Antibody Fv variants against the sulfurtransferase TusA

The starting design was an antibody Fv that sat, mainly by its heavy-chain loops, on a largely helical face of the sulfurtransferase TusA from Alphaproteobacteria. All structures and binding outcomes here were computed predictions, not measurements. Residues are numbered sequentially along each chain.

Starting design: VH: QVQLVQSGAEVKKPGASVKVSCKAFGYLSTYTLAHWVRQAPGQGLEWVGWIIPIHGSTNYAQKFQGRVTMTRDTSISTAYMELSRLRSDDTAVYYCARELLDIGAMAIWGQGTMVTVSS VL: DIQMTQSPSSVSASVGDRVTIACRASESIDEDLNWYQQRPGKAPQLLIYAASNLHSGVPSRFSGSGSGTDFTLTINSLQPEDFATYYCQQSYYDPITFGGGTKLEIK

Target: MSVTKTLDLKGLKCPLPVLKTRKALTTLQPGDRLEVLTTDPMAAIDIPHFCNEAGHHLIESSTSDTEGTFLLEKGDR

Predicted starting complex, target first:
């Protein structure tokens, strides 16, 4: 399954990573996949929490103190 | 389903401050932006700024930097906008507007608060 | 900052007419363009988001199109309740900016 869109949000600080992730998901169709690249450690808290609240699926993530990569799938809610 | 109710009209003198409240009834995610937009009599819409309730972070239009403060109290689902050092050209209706989780636009609007600044 | 230019600034039309309103962004905003209707004395109401998506409860006679810099709101078969002011708004970059508005008046 291919990635529909990749967001490079490295260098952006809270709350911008979650805001731009939410924005990108509003333009996608259910089942579309979004890859998100971050450096703000707060994204590792916000992006999973937002996805859970909004009904999107966190397919994969790889996070450290300095980097994060998130593979999301737009939910049908 | 969600309604936004704003505080009542205000009449202020130049140099004063005003604080407008916007209470949400119904569920709104703390990850959605709360915007403030104003409209001077007979004029178009002008964005003042936003606040994100989960973090309390803000972003203001440059013309309001240093004069506007946006806050929120998530325990009562209320956002606030305070504008200081008022002048006559701040006379406007001030709207709060909220995004929804799946809509990246101002989907829900308060009724507006008229702020009149006159000497 | 992204400037939004609406045209025309006003238009007179009759019930049943088809009306188009243009909105141009000073730089590409992809599809991040929203349309609002404001009736006199009322708050704005969202009509269309992301260039072409009808908001819940908005009649199907409203449609939006465009991408990049040039966008159009179309009202097919104008109704009496459609006489209002219409605003476009970009949300691609802060600061959020609105077009100057288009007042739709009864002929």
């Amino acid at each position: 399954m291919s990635v529909t869109k990749t967001l490079d949000l490295k260098g952006l600080k809270c709350p911008l990573p979650v805001l731009k992730t939410r924005k990108a998901l509003t333009t996608l169709q259910p089942g579309d996949r979004l890859e998100v690249l971050t450096t703000d450690p707060m994204a590792a808290i916000d992006i999973p929490h937002f996805c859970n609240e909004a009904g999107h699926h966190l397919i994969e993530s790889s996070t450290s103190d300095t980097e994060g990569t998130f593979l999301l799938e737009k939910g049908d809610r | 389903q969600v309604q936004l109710v704003q505080s009542g009209a205000e009449v202020k003198k130049p140099g004063a401050s005003v604080k407008v409240s916007c209470k949400a009834f119904g569920y709104l995610s703390t990850y959605t932006l709360a915007h403030w937009v104003r409209q001077a009599p007979g004029q178009g819409l002008e964005w003042v700024g936003w606040i994100i309730p989960i973090h309390g972070s803000t972003n203001y239009a440059q013309k309001f930097q240093g004069r506007v403060t946006m806050t929120r109290d998530t325990s009562i689902s209320t956002a606030y906008m305070e504008l200081s050092r008022l002048r006559s050209d701040d006379t406007a209706v001030y709207y709060c507007a909220r995004e929804l989780l799946d809509i990246g636009a101002m989907a829900i609007w308060g009724q507006g608060t008229m702020v009149t600044v006159s000497s | 900052d992204i400037q939004m230019t609406q045209s025309p600034s006003s238009v007179s039309a009759s019930v049943g007419d088809r009306v188009t309103i243009a909105c141009r962004a000073s730089e590409s905003i992809d599809e991040d363009l929203n349309w609002y209707q404001q009736r006199p004395g009322k708050a704005p109401q969202l009509l269309i988001y992301a260039a072409s998506n009808l908001h819940s409860g908005v009649p199907s006679r409203f449609s939006g199109s465009g991408s990049g810099t040039d966008f159009t709101l179309t009202i097919n078969s104008l109704q009496p309740e459609d006489f209002a002011t219409y605003y476009c708004q970009q949300s691609y970059y802060d600061p959020i900016t609105f077009g100057g508005g288009t007042k739709l008046e009864i002929k």

Heavy-chain Tyr31 lay against target Val18, Asp46, His49 and Phe50, while heavy-chain Leu33, Trp50 and Ile52 together covered target Pro15 and Leu19. Heavy-chain Glu99 formed a salt bridge with target Arg22, and light-chain Ser91 hydrogen-bonded to target Lys23.

Changing heavy-chain tyrosine 31 to asparagine greatly weakened predicted affinity relative to the start. Besides lying against the helices, the tyrosine had hydrogen-bonded to target Asp46 and His49. The mutant could not be placed reliably on the target, perhaps because a small amide cannot replace a broad ring.

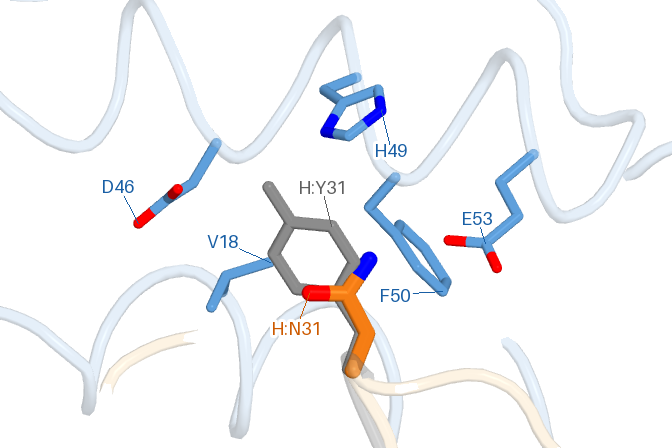
Heavy-chain tyrosine 31 (gray) to asparagine (orange), overlaid on the earlier pose, with target Val18, Asp46, His49, Phe50 and Glu53 (blue). Here and below, any dashes link polar atoms that lie close in one sampled model; the text follows the consensus of the predictions, so the two can differ.

Heavy-chain threonine 30 was changed to glycine, and the predicted outcome for binding was an improvement. Both residues only grazed target Glu53, so the contacts did not explain the gain. Glycine may have let CDR-H1 adopt a more comfortable backbone shape. The edit was carried forward.

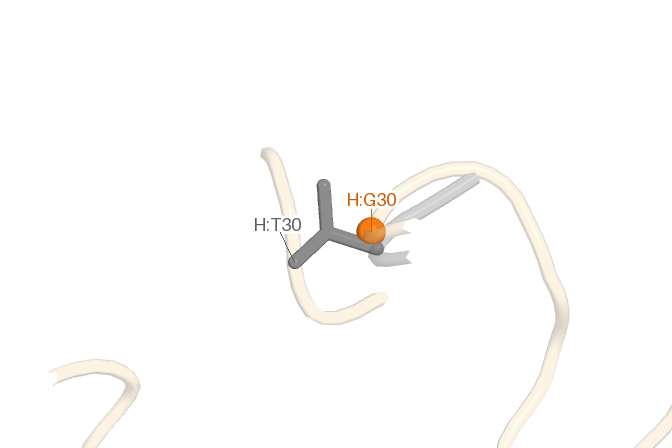
Heavy-chain threonine 30 to glycine, with no target residue near enough to draw.

The heavy-chain histidine 55 to tyrosine mutant was expected to bind less avidly than the best design so far. Tyrosine preserved the histidine's contact with target Cys14 and hydrogen bond to target Asp46, and also reached target Pro15 and Val18. However, heavy-chain Tyr31 lost its hold on target Asp46, suggesting that the two tyrosines competed for one site. Histidine stayed.

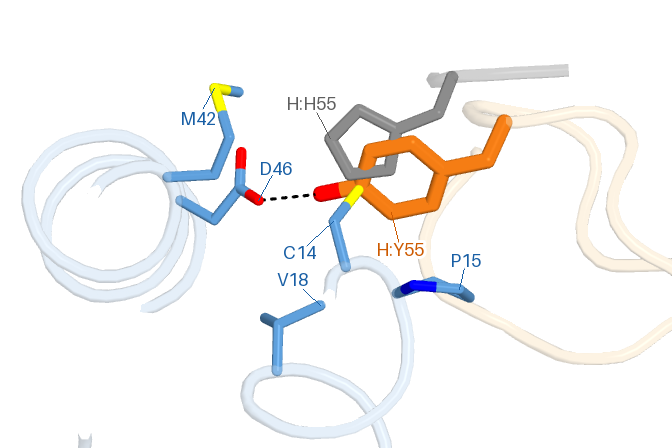
Heavy-chain histidine 55 to tyrosine, with target Cys14, Pro15, Val18, Met42 and Asp46.

Relative to the best design so far, heavy-chain tyrosine 27 to asparagine was predicted to strongly disfavor complex formation. The tyrosine had only brushed target Glu53, yet the mutant had no dependable binding position. So faint a contact could not account for this; the ring, which was retained, may have supported the shape of CDR-H1.

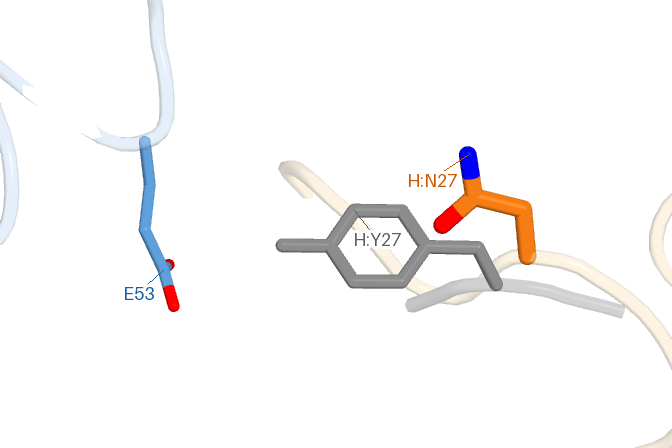
Heavy-chain tyrosine 27 to asparagine, overlaid on the earlier pose, with target Glu53.

Changing heavy-chain threonine 32 to tryptophan sharply weakened computed affinity. Threonine had scarcely met target Arg22, whereas tryptophan pressed against target Val18 and Asp46 with the antibody sitting differently. The bulky ring probably did not fit the earlier arrangement, so its new contacts came at a cost. The edit was dropped.

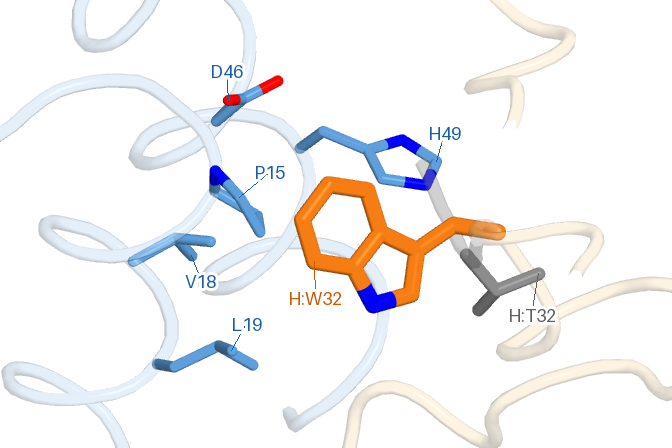
Heavy-chain threonine 32 to tryptophan, with the old binder overlaid on the new pose beside target Pro15, Val18, Leu19, Asp46 and His49.

Heavy-chain tryptophan 50 was changed to valine, and modelled binding declined steeply. The tryptophan in CDR-H2 had covered target Pro15 and Leu19, but valine only just reached the proline. Heavy-chain Tyr31 also lost contact with target Phe50, and heavy-chain Leu101 with target Ala54. Valine was apparently too short for this nonpolar patch, and tryptophan stayed.

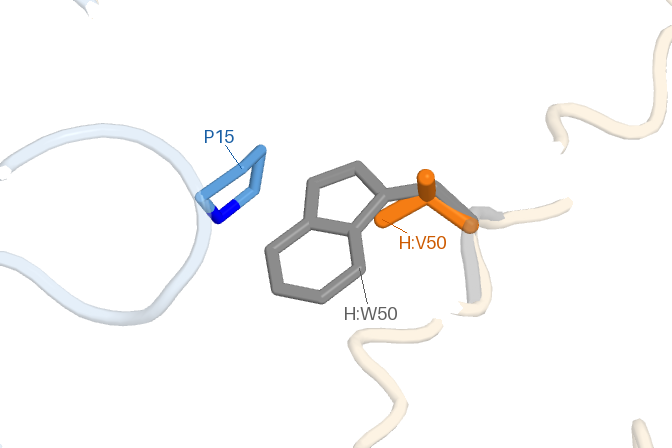
Heavy-chain tryptophan 50 to valine, with the old binder overlaid on the new pose beside target Pro15.

The light-chain histidine 55 to leucine mutant was expected to bind about as well as the best design so far. Neither residue at this CDR-L2 position made lasting contact with the target, which probably explained the indifference. The edit was not kept.

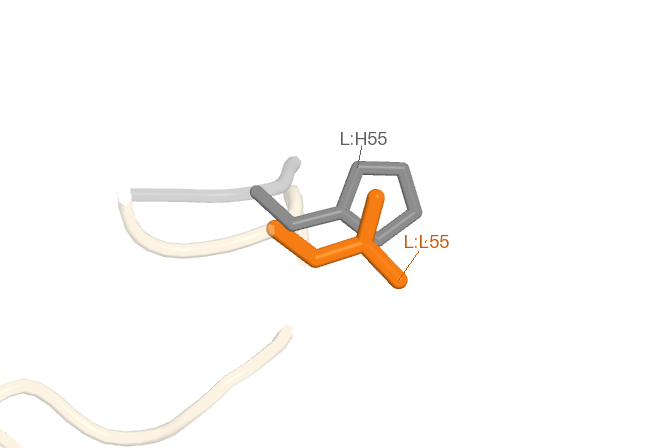
Light-chain histidine 55 to leucine, with no target residue near enough to draw.

Compared with the best design so far, heavy-chain tyrosine 31 to isoleucine made predicted complex formation much less favorable. Tyrosine had spanned target Val18, His49 and Phe50 and hydrogen-bonded to target Asp46, while the mutant's placement was too uncertain to assign contacts. Hydrophobicity alone seemed a poor substitute for the ring and hydroxyl, and the edit was set aside.

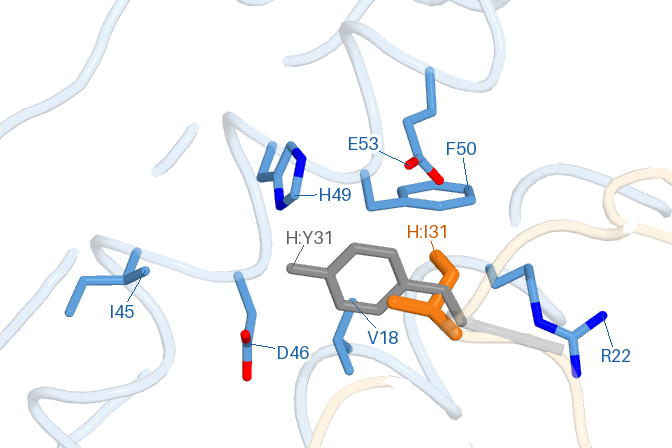
Heavy-chain tyrosine 31 to isoleucine, overlaid on the earlier pose, with target residues including Val18, Arg22, Asp46, His49 and Phe50.

Changing light-chain tyrosine 92 to phenylalanine left predicted affinity about as it was. Either residue in CDR-L3 only skimmed target Lys23, so this hydroxyl appeared to contribute little. Tyrosine remained.

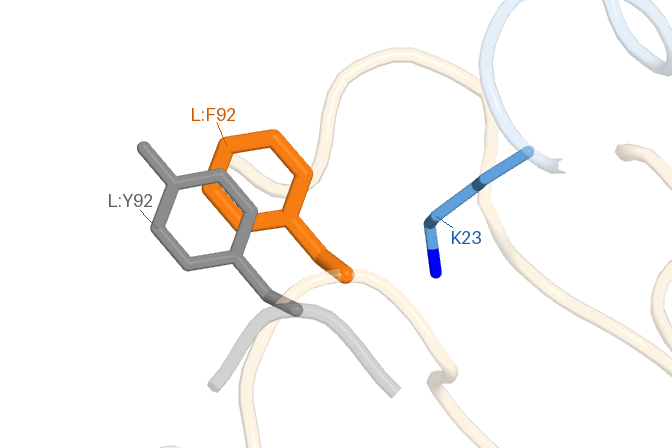
Light-chain tyrosine 92 to phenylalanine, with target Lys23.

Heavy-chain isoleucine 52 was changed to leucine, and computed binding improved. Both side chains rested on target Pro15 and Leu19, so the contacts gave no clear reason. Moving the branch point farther from the CDR-H2 backbone may have allowed a snugger fit. The edit joined heavy-chain Gly30 in the best design so far.

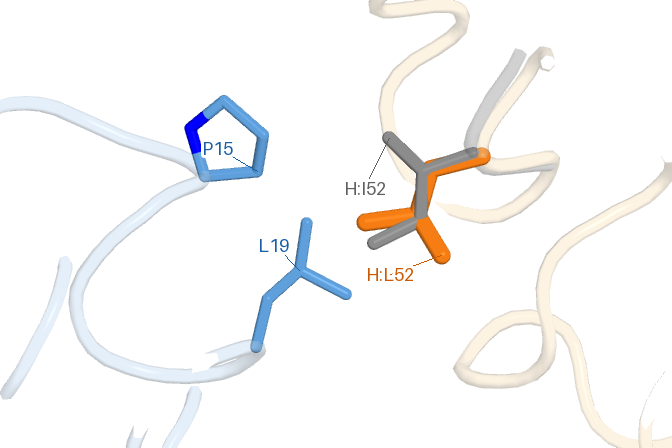
Heavy-chain isoleucine 52 to leucine, with target Pro15 and Leu19.

The heavy-chain tyrosine 31 to leucine mutant was expected to bind far less avidly than the best design so far. Leucine still met target Val18, His49 and Phe50 and made a backbone hydrogen bond to target Arg22, but it lost contact with target Asp46 and Glu53, including the hydrogen bond to the aspartate. Together with the asparagine and isoleucine mutants, this suggested a need for tyrosine's size and polar tip, without separating the two. Tyrosine was kept.

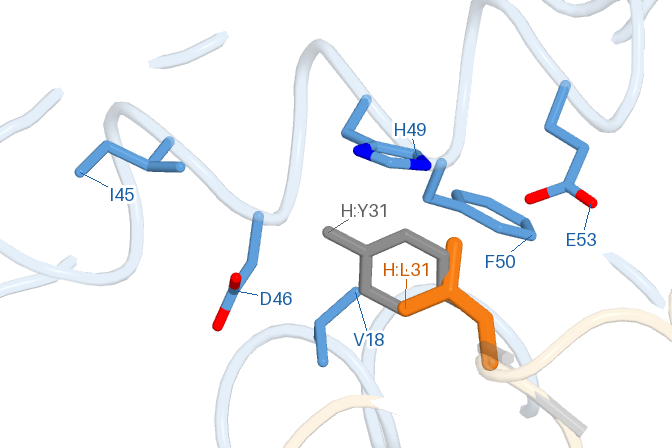
Heavy-chain tyrosine 31 to leucine, with target Val18, Ile45, Asp46, His49, Phe50 and Glu53.

Relative to the best design so far, heavy-chain leucine 52 to alanine strongly disfavored the modelled complex. Alanine still touched target Pro15 but no longer reached target Leu19. The antibody shifted, and heavy-chain Trp50 lost that target leucine too. Since both isoleucine and leucine had bridged the patch, the position seemed to need more reach than a methyl group offers. Leucine stayed.

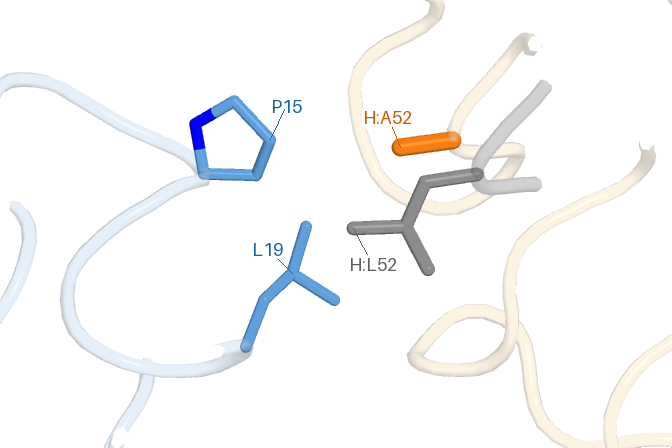
Heavy-chain leucine 52 to alanine, with target Pro15 and Leu19.

Changing heavy-chain leucine 101 to tyrosine weakened predicted affinity. The leucine in CDR-H3 had nestled against target Phe50, Glu53 and Ala54, whereas tyrosine made only glancing contact with target Thr26. Target Arg22 gained a salt bridge with heavy-chain Asp102 but lost a backbone hydrogen bond with heavy-chain Leu100. The ring was probably too large for the leucine's niche, and the edit was dropped.

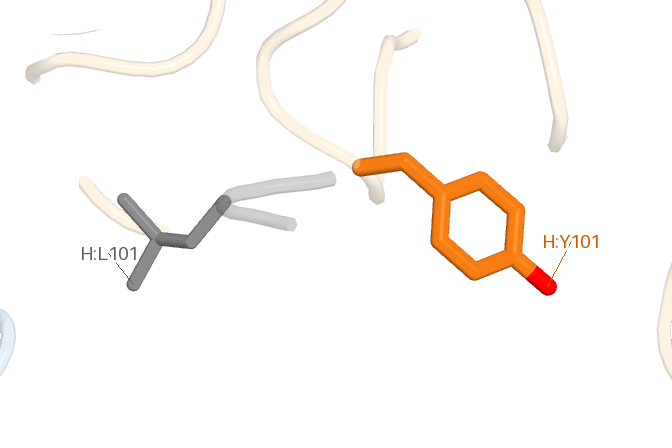
Heavy-chain leucine 101 to tyrosine, with the old binder overlaid on the new pose and no target residue near enough to draw.

Heavy-chain glycine 104 was changed to isoleucine, and the predicted result was better binding. Glycine had hardly touched target Arg22, while isoleucine lay against target Arg22, Lys23 and Thr26. Light-chain Tyr92 also gained a backbone hydrogen bond to target Lys23. Arginine and lysine have long nonpolar stems, which plausibly gave the new CDR-H3 side chain a surface to rest on. The edit was carried forward.

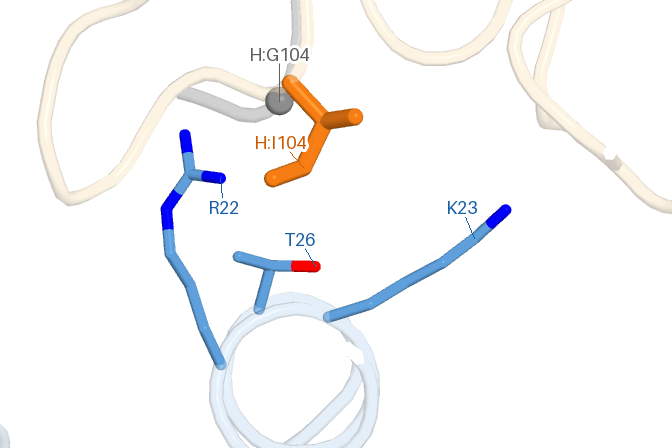
Heavy-chain glycine 104 to isoleucine, with target Arg22, Lys23 and Thr26.

The light-chain isoleucine 29 to valine mutant was expected to bind much as the best design so far did. Neither CDR-L1 residue engaged the target consistently, and trimming one carbon presumably disturbed little. The edit was not kept.

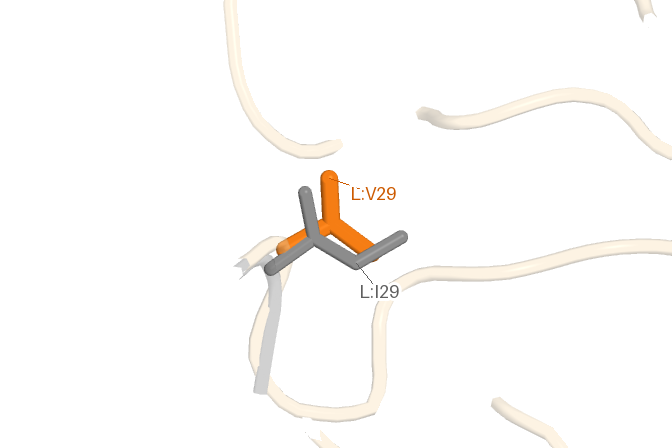
Light-chain isoleucine 29 to valine, with no target residue near enough to draw.

The overall best design combined three heavy-chain edits: threonine 30 to glycine, isoleucine 52 to leucine and glycine 104 to isoleucine. It was predicted to bind far better than the start, and its interface was modelled with confidence.

Final design: VH: QVQLVQSGAEVKKPGASVKVSCKAFGYLSGYTLAHWVRQAPGQGLEWVGWILPIHGSTNYAQKFQGRVTMTRDTSISTAYMELSRLRSDDTAVYYCARELLDIIAMAIWGQGTMVTVSS VL: DIQMTQSPSSVSASVGDRVTIACRASESIDEDLNWYQQRPGKAPQLLIYAASNLHSGVPSRFSGSGSGTDFTLTINSLQPEDFATYYCQQSYYDPITFGGGTKLEIK

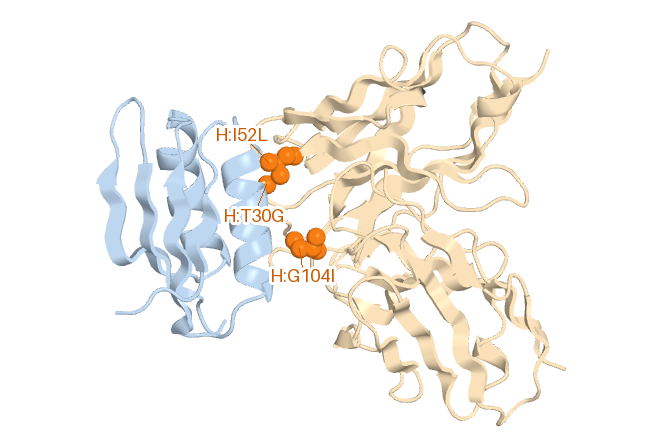
The whole final complex, with the target pale blue, the binder pale orange and side chains that differ from the start as orange spheres.

The predictions favored an interface carried by the heavy chain. They called for tyrosine at heavy-chain 31 to span target Val18, His49 and Phe50 and hydrogen-bond to target Asp46, and for large nonpolar side chains, heavy-chain Trp50 and Leu52, over the target's Pro15 and Leu19 patch. They also preferred heavy-chain Leu101 against target Phe50 and Ala54, heavy-chain Ile104 along target Arg22 and Lys23, heavy-chain His55 beside target Asp46, and glycine at heavy-chain 30. Heavy-chain Glu99 and light-chain Asp32 formed salt bridges with target Arg22 and Lys23 respectively, though neither was varied. The predictions argued against shrinking heavy-chain positions 27, 31, 50 or 52, and against placing bulkier aromatic side chains at heavy-chain 32, 55 or 101, even where these made new contacts.